# Shaping a minibinder against a TusA family sulfurtransferase

The binder covered a mostly helical face of a TusA family sulfurtransferase from Hyphomicrobiales. On this face, a cysteine, a proline and several aliphatic side chains lay between a basic flank and an acidic one.

Target sequence: MKNNRTDFAETASEIDLRGLRCPMPVLRTQKYLKTLRAGDRLAVLADDPLAAIDIANLCREEGHLLIESRSRGEETGFLIEVGKDS

Starting binder, 93 residues: QKIKFTKKEAERNLKRLERNFKEYLKKMSEERLIEMWTEFIFAVVGAEEEEEYEKIEKEVKKILKKKKLSEKEAMKELRKLLFKLYDKREKLQ

A model of the two together, with the target as the first chain:
């Protein structure tokens, strides 16, 4: 299965955080991930240039897996799998 | 409805911002840093009103525009401000 990253067809949830600037994309992503169960997936859309740094660090620090990030023009999609840590 | 943060979540998010702060300094103007910290504190303490935003912004400006504060000292003051306001709003539940 190639290129499902762009349409996120395999994810259970998607949130659109375009128009938000640091720190709002990462704060909203964190809160949404808390509503999901370990193994669930979340697709995040953002267009703040700092979102990639913030979300990658969130995932590392809180035990989530950043499966993929893909940029298209000014926007970036992030596919995250919820880890076991609370 | 607005997002609510526990005190533990507030602490974790603050630590992440502290770890990222050198990168933010490279990429953000002083005005953008003031906005970023103001938005962070406003969201984390659960503030809703424009008047609250303006009060927080004033305090953040005061801290970040102090010439004699090192980065560490500024972070300490921002941490104090965050938890002062967090604890105050928690009492108003």

The target's C22, P23, M24, L27 and L50 supplied nonpolar surface, with R21, R28, K31 and K34 on the basic side and D48, D54, E61 and E62 on the acidic side. Nothing was tested at the bench: all structures and effects on binding are model predictions.

At each step, a script made substitutions in the template, meaning the best binder so far. Substitutions always refer to the binder, and target residues are identified as such.

## 1. Y24K and R32K

Y24K with R32K was computed to be strongly unfavorable. In helix 1, Y24 had rested on target C22 and hydrogen-bonded to target D54, whereas lysine only leaned on target L50. In helix 2, R32 had hydrogen-bonded to the target's C22 backbone, but lysine found no steady partner. The binder shifted, perhaps because both anchors were gone.

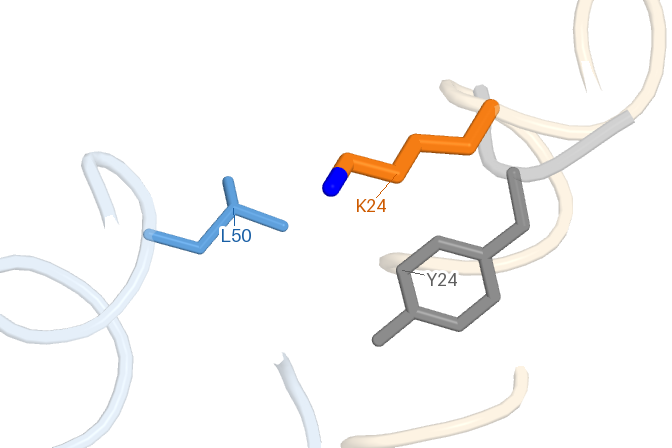
Y24K near target L50, with the old binder laid onto the new pose, the old side chain gray, the new one orange and target residues blue. Only one of the repeated predictions is pictured each time, with dashes for its possible hydrogen bonds; the text follows the consensus of the predictions, so the two can differ.

## 2. I3S and R16S

The modelled interface deteriorated sharply with I3S and R16S. I3, in the N-terminal loop, had lain against target R28 and K31, while R16 in helix 1 had formed salt bridges with target E61 and E62. Serine offers neither bulk nor charge. The variant could not be placed reliably, so its contacts remained unknown.

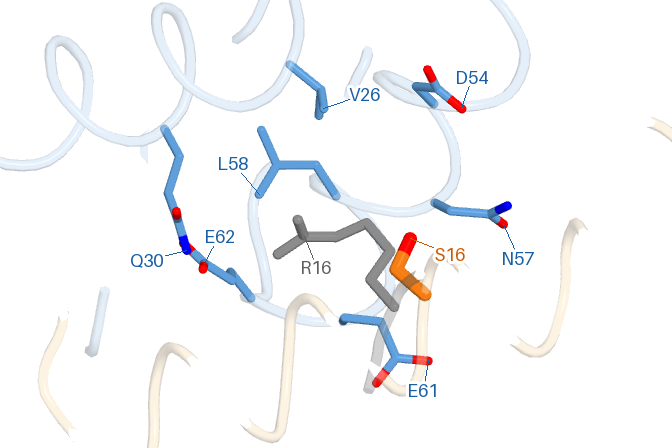
R16S with target N57, L58, E61 and E62.

## 3. E35L and F40D

E35L and F40D, both in helix 2, were computed to be highly unfavorable. Leucine gave up the salt bridge from E35 to target R21. F40 had covered target P23 and L27, but aspartate reached only the proline. Placing a carboxylate on nonpolar surface probably added to the cost.

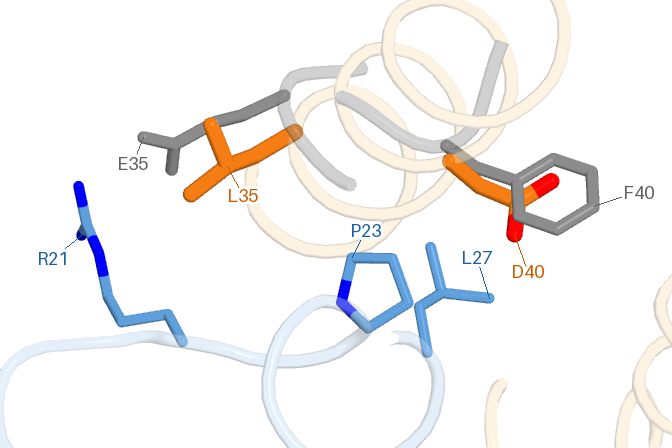
F40D and E35L with target R21, P23 and L27.

## 4. Y24F and R32M

With Y24F and R32M, the modelled interface deteriorated. Phenylalanine nestled against target C22, L50 and I53 but lacked the hydroxyl that had bonded to target D54. Methionine kept none of the steady contacts of R32. Broader nonpolar packing apparently did not repay these losses.

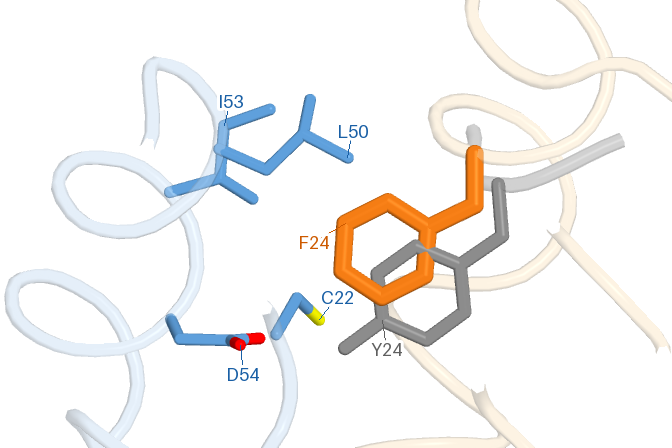
Y24F with target C22, L50, I53 and D54.

## 5. R16Q and E39W

The pair R16Q and E39W was computed to be very unfavorable. Glutamine still touched target L58 and E61 but, being neutral, could not form salt bridges. In helix 2, tryptophan merely grazed target P23 and M24, as E39 had. The missing charge at position 16 seemed the likelier cause.

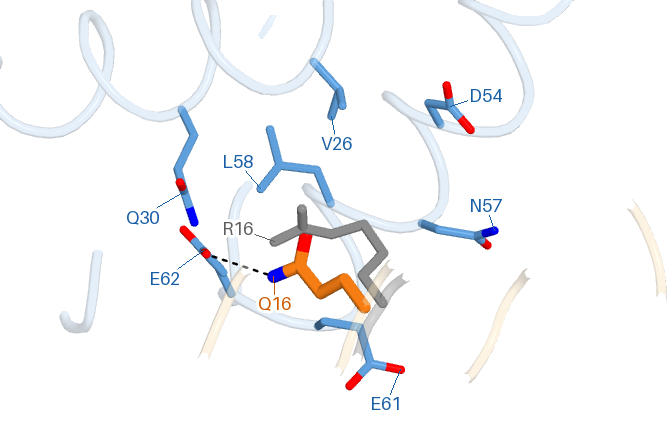
R16Q with target N57, L58, E61 and E62.

## 6. R12L and R16W

R12L and R16W made the modelled interface deteriorate greatly. Leucine removed a positive charge from helix 1 near target K34 but made no lasting contact. Tryptophan settled on target V26 and D54, abandoning the glutamates, and binder N13 lost its hydrogen bond to target Q30. Any relief of repulsion seemed outweighed.

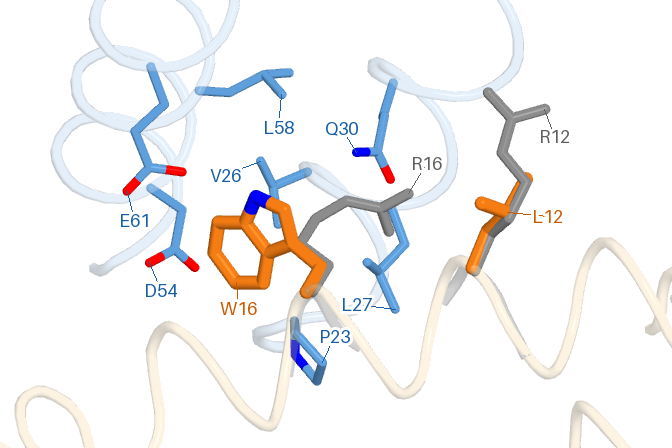
R16W and R12L near target V26, D54 and E61, with the old binder laid onto the new pose.

## 7. R12N and M36S

Combining R12N with M36S was computed to be strongly unfavorable. Asparagine, like leucine, left position 12 unpartnered. In helix 2, M36 had pressed on target C22, which serine hardly reached. Binder Y24, M28 and R32 also lost that cysteine, suggesting that bulk at position 36 supported the whole cluster.

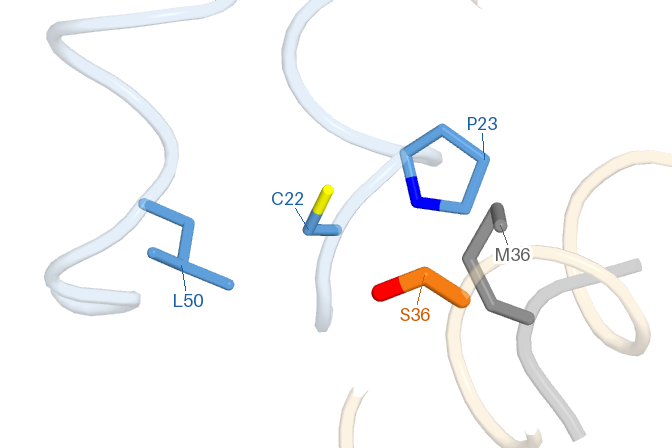
M36S with target C22, P23 and L50.

## 8. E9I and M28L

The modelled interface deteriorated under E9I and M28L. In helix 1, isoleucine traded the salt bridge with target K31 for packing on target K34, and binder K4 lost its backbone hydrogen bond to that same K31. In the loop after helix 1, branched leucine failed to hold target C22 and L50 as methionine had.

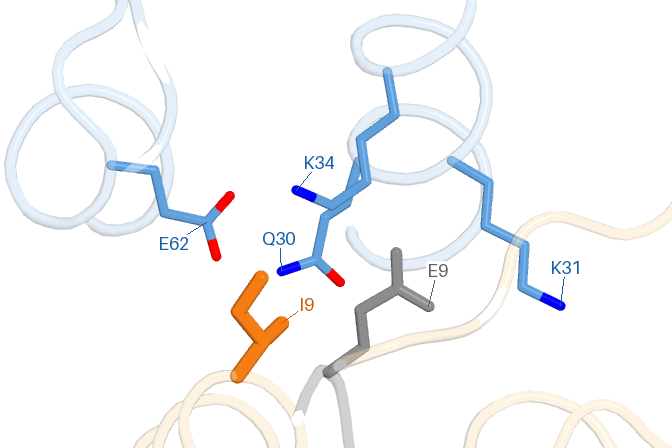
E9I with target Q30, K31, K34 and E62.

## 9. F5V and N20K

F5V with N20K was computed to be markedly unfavorable. In the N-terminal loop, the smaller valine kept target K31 but lost target L27, and neighboring binder contacts came undone. In helix 1, lysine exchanged the hydrogen bond from N20 to target N57 for a salt bridge with target D54. A new ion pair was thus no guarantee of improvement.

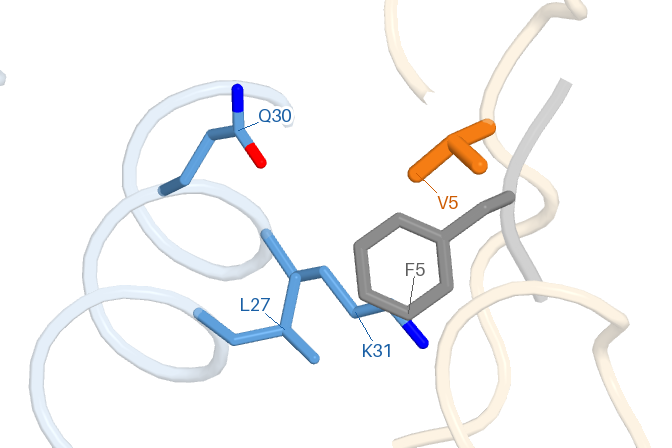
F5V with target L27, Q30 and K31.

## 10. N13Q and N20F

A large deterioration of the modelled interface followed N13Q and N20F, both in helix 1. The longer glutamine stayed on target L27 but lost the hydrogen bond to target Q30. Phenylalanine left target N57 for target C22, L50 and D54, apparently crowding out binder Y24, which lost its hold there.

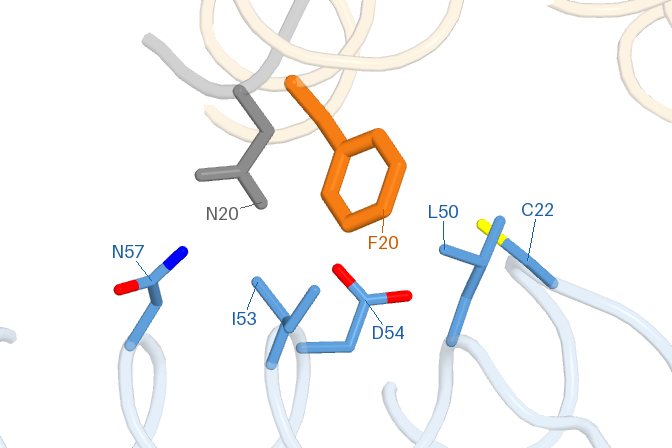
N20F with target C22, L50, D54 and N57.

## 11. N20Q and A43L

N20Q and A43L together were computed to be highly unfavorable. Glutamine hydrogen-bonded to target D54 instead of N57. In helix 2, A43 had sat on target M24, whereas leucine met target L27. Binder K4 and E9 lost their bonds to target K31, possibly because the added bulk displaced the N-terminal segment.

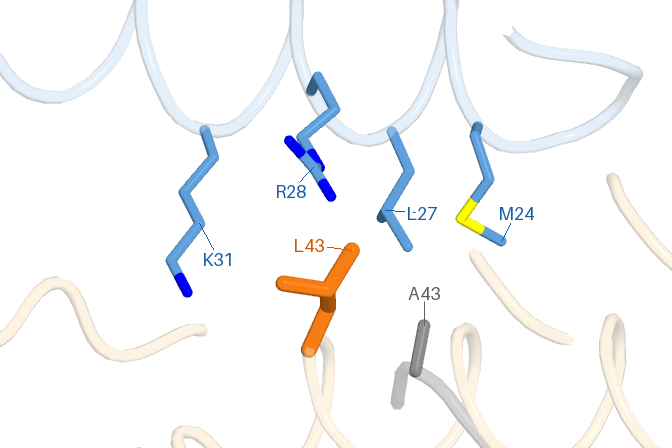
A43L with target M24, L27, R28 and K31.

## 12. N13F and M36F

When N13F and M36F were introduced, the modelled interface deteriorated. F13 retained target L27 but could not hydrogen-bond to target Q30. F36 reached target P23 as well as C22, while binder N20 lost target N57 and binder M28 lost target L50. The rings may have disturbed more than they added.

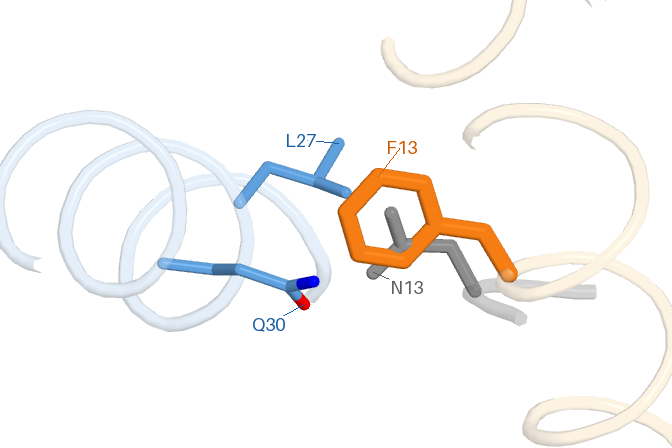
N13F with target L27 and Q30.

## 13. K27R and A43L

K27R with A43L was computed to be unfavorable. Late in helix 1, K27 had only brushed target L50 and I53, and arginine now lay against that leucine. L43 stayed on target M24, as alanine had. These contacts did not explain the decline.

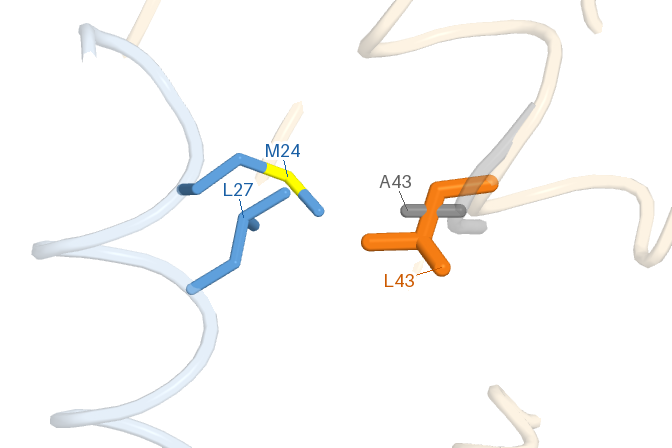
A43L with target M24 and L27.

## 14. K27R and A74R

The modelled interface improved with K27R and A74R, and both entered the template. R27 again rested on target L50, plausibly through its long side chain and flat guanidinium, and binder Y24 gained packing on target D54. Position 74, in helix 4, had no steady target contact before or after. The contrast with step 13 cast suspicion on A43L, although A74R could have helped indirectly.

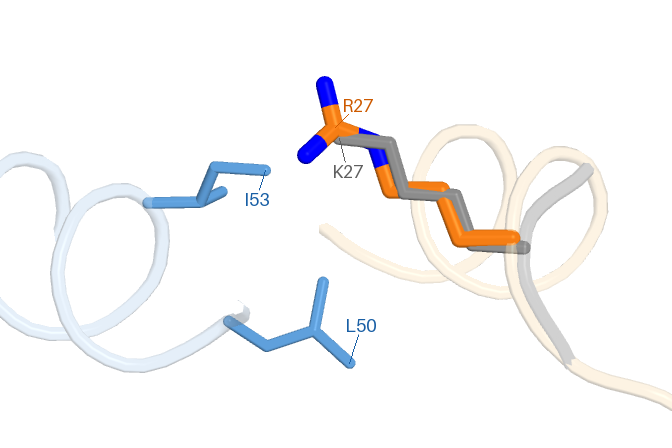
K27R with target L50 and I53.

## 15. T6S and K61R

T6S and K61R left the modelled interface essentially unchanged and were not kept. Neither position 6, in the N-terminal loop, nor position 61, in helix 3, engaged the target steadily in either form. Little effect would be expected from such conservative substitutions.

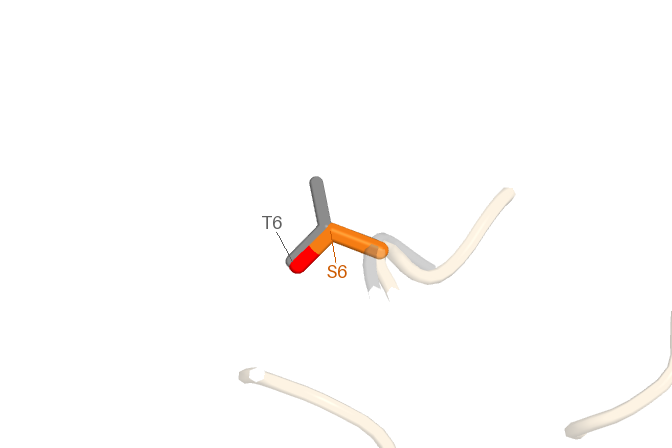
T6S, with no target residue close enough to be drawn.

## 16. M36I and K68G

M36I with K68G was computed to be about neutral, so the template stood. Isoleucine preserved the packing on target C22, unlike serine earlier. Binder E39 gained target P23 while binder M28 lost target C22, perhaps an even trade. Loop position 68 remained without a target partner.

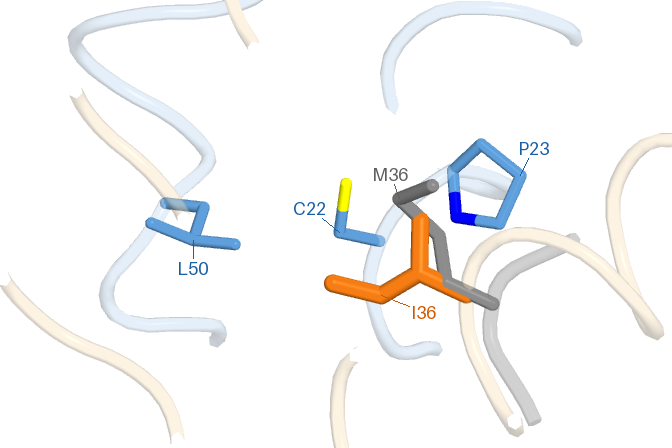
M36I with target C22, P23 and L50.

## 17. I3L and M36I

I3L with M36I was computed to be favorable, and both were carried forward. Leucine kept target R28 and K31 and added target L27, a natural nonpolar partner. I36 and its neighbors behaved as in step 16, and binder R32 gained a salt bridge with target D48. That earlier neutral result pointed toward I3L as the contributor, though it was never tried alone.

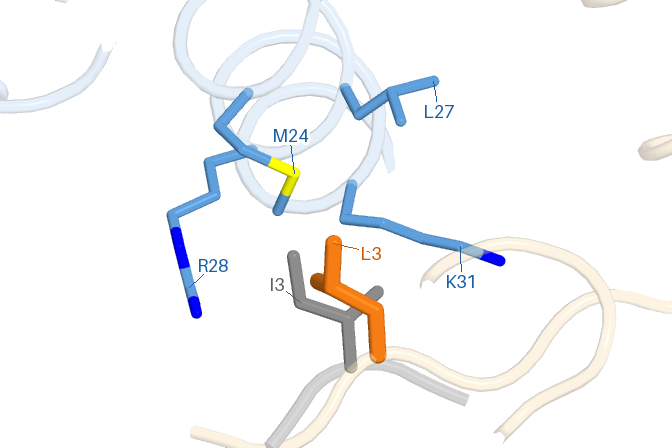
I3L with target M24, L27, R28 and K31.

## 18. E23W and R32W

The modelled interface deteriorated steeply with E23W and R32W. In helix 1, W23 lay on target I53, which glutamate had scarcely reached, but binder R27 lost its own contact there. W32 still touched target R21 but gave up the bonds to the target's C22 backbone and D48, probably the greater loss.

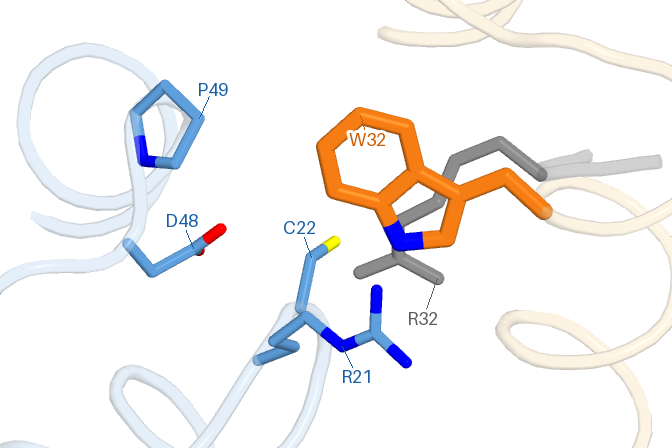
R32W with target R21, C22, D48 and P49.

## 19. E9K and R32K

E9K and R32K were computed to be strongly unfavorable, and the binder adopted a different pose. Reversing the charge at position 9 removed salt bridges with target K31 and K34, leaving a glancing contact with target E61. K32 lost the arginine's contacts and sat near the like-charged target R28. Positive charge alone seemed insufficient at position 32.

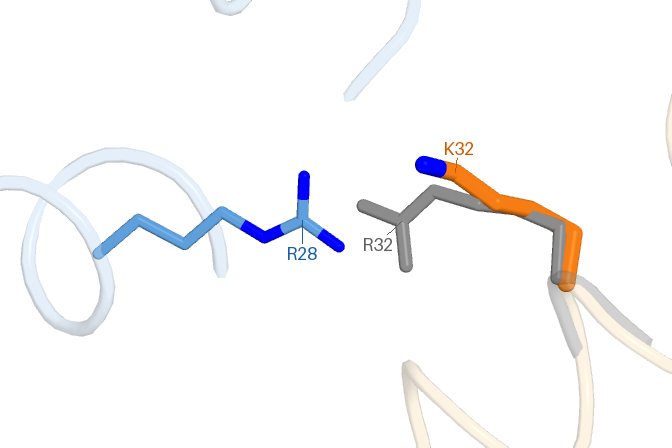
R32K near target R28, with the old binder laid onto the new pose.

## The final design

The best design was the template from step 17, carrying I3L, K27R, M36I and A74R. Its interface was confidently modelled and computed to be far more favorable than the starting one.

Final binder: QKLKFTKKEAERNLKRLERNFKEYLKRMSEERLIEIWTEFIFAVVGAEEEEEYEKIEKEVKKILKKKKLSEKERMKELRKLLFKLYDKREKLQ

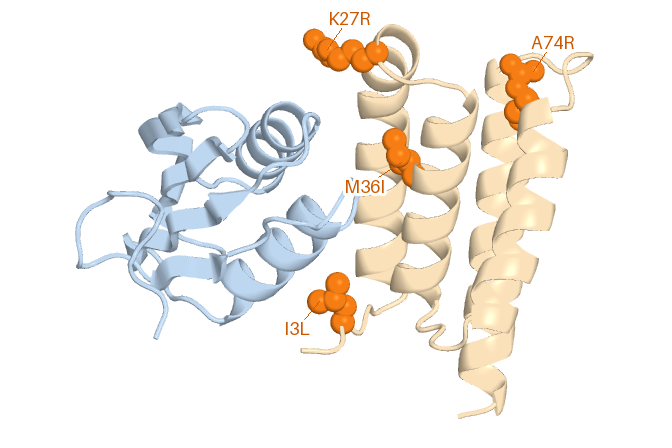
The final complex, with the target pale blue, the binder pale orange and side chains that differ from the start as orange spheres.

## What this target wants from a binder

Because substitutions came in pairs, the preferences of single positions remain inferences. Over the target's nonpolar center and adjoining basic side chains, the predictions favored fitted hydrophobic residues: binder L3, F5 and F40 around target L27, isoleucine or methionine at 36 on target C22, and a small A43 on target M24.

Around that center, they favored complementary charges: binder E9 for target K31 and K34, E35 for target R21, and R16 and R19 for the target's E61 and E62. Binder R32 appeared to need its guanidinium to reach both the target's C22 backbone and D48. The preferred hydrogen-bonding residues were binder N13 for target Q30, N20 for target N57, and Y24 for target D54, with R27 packing nearby on target I53.

The predictions argued against enlarging those asparagines or A43, shrinking the hydrophobic anchors, putting charge at position 40, or trading established polar bonds for aromatic bulk. They favored modest packing gains that left the polar network intact.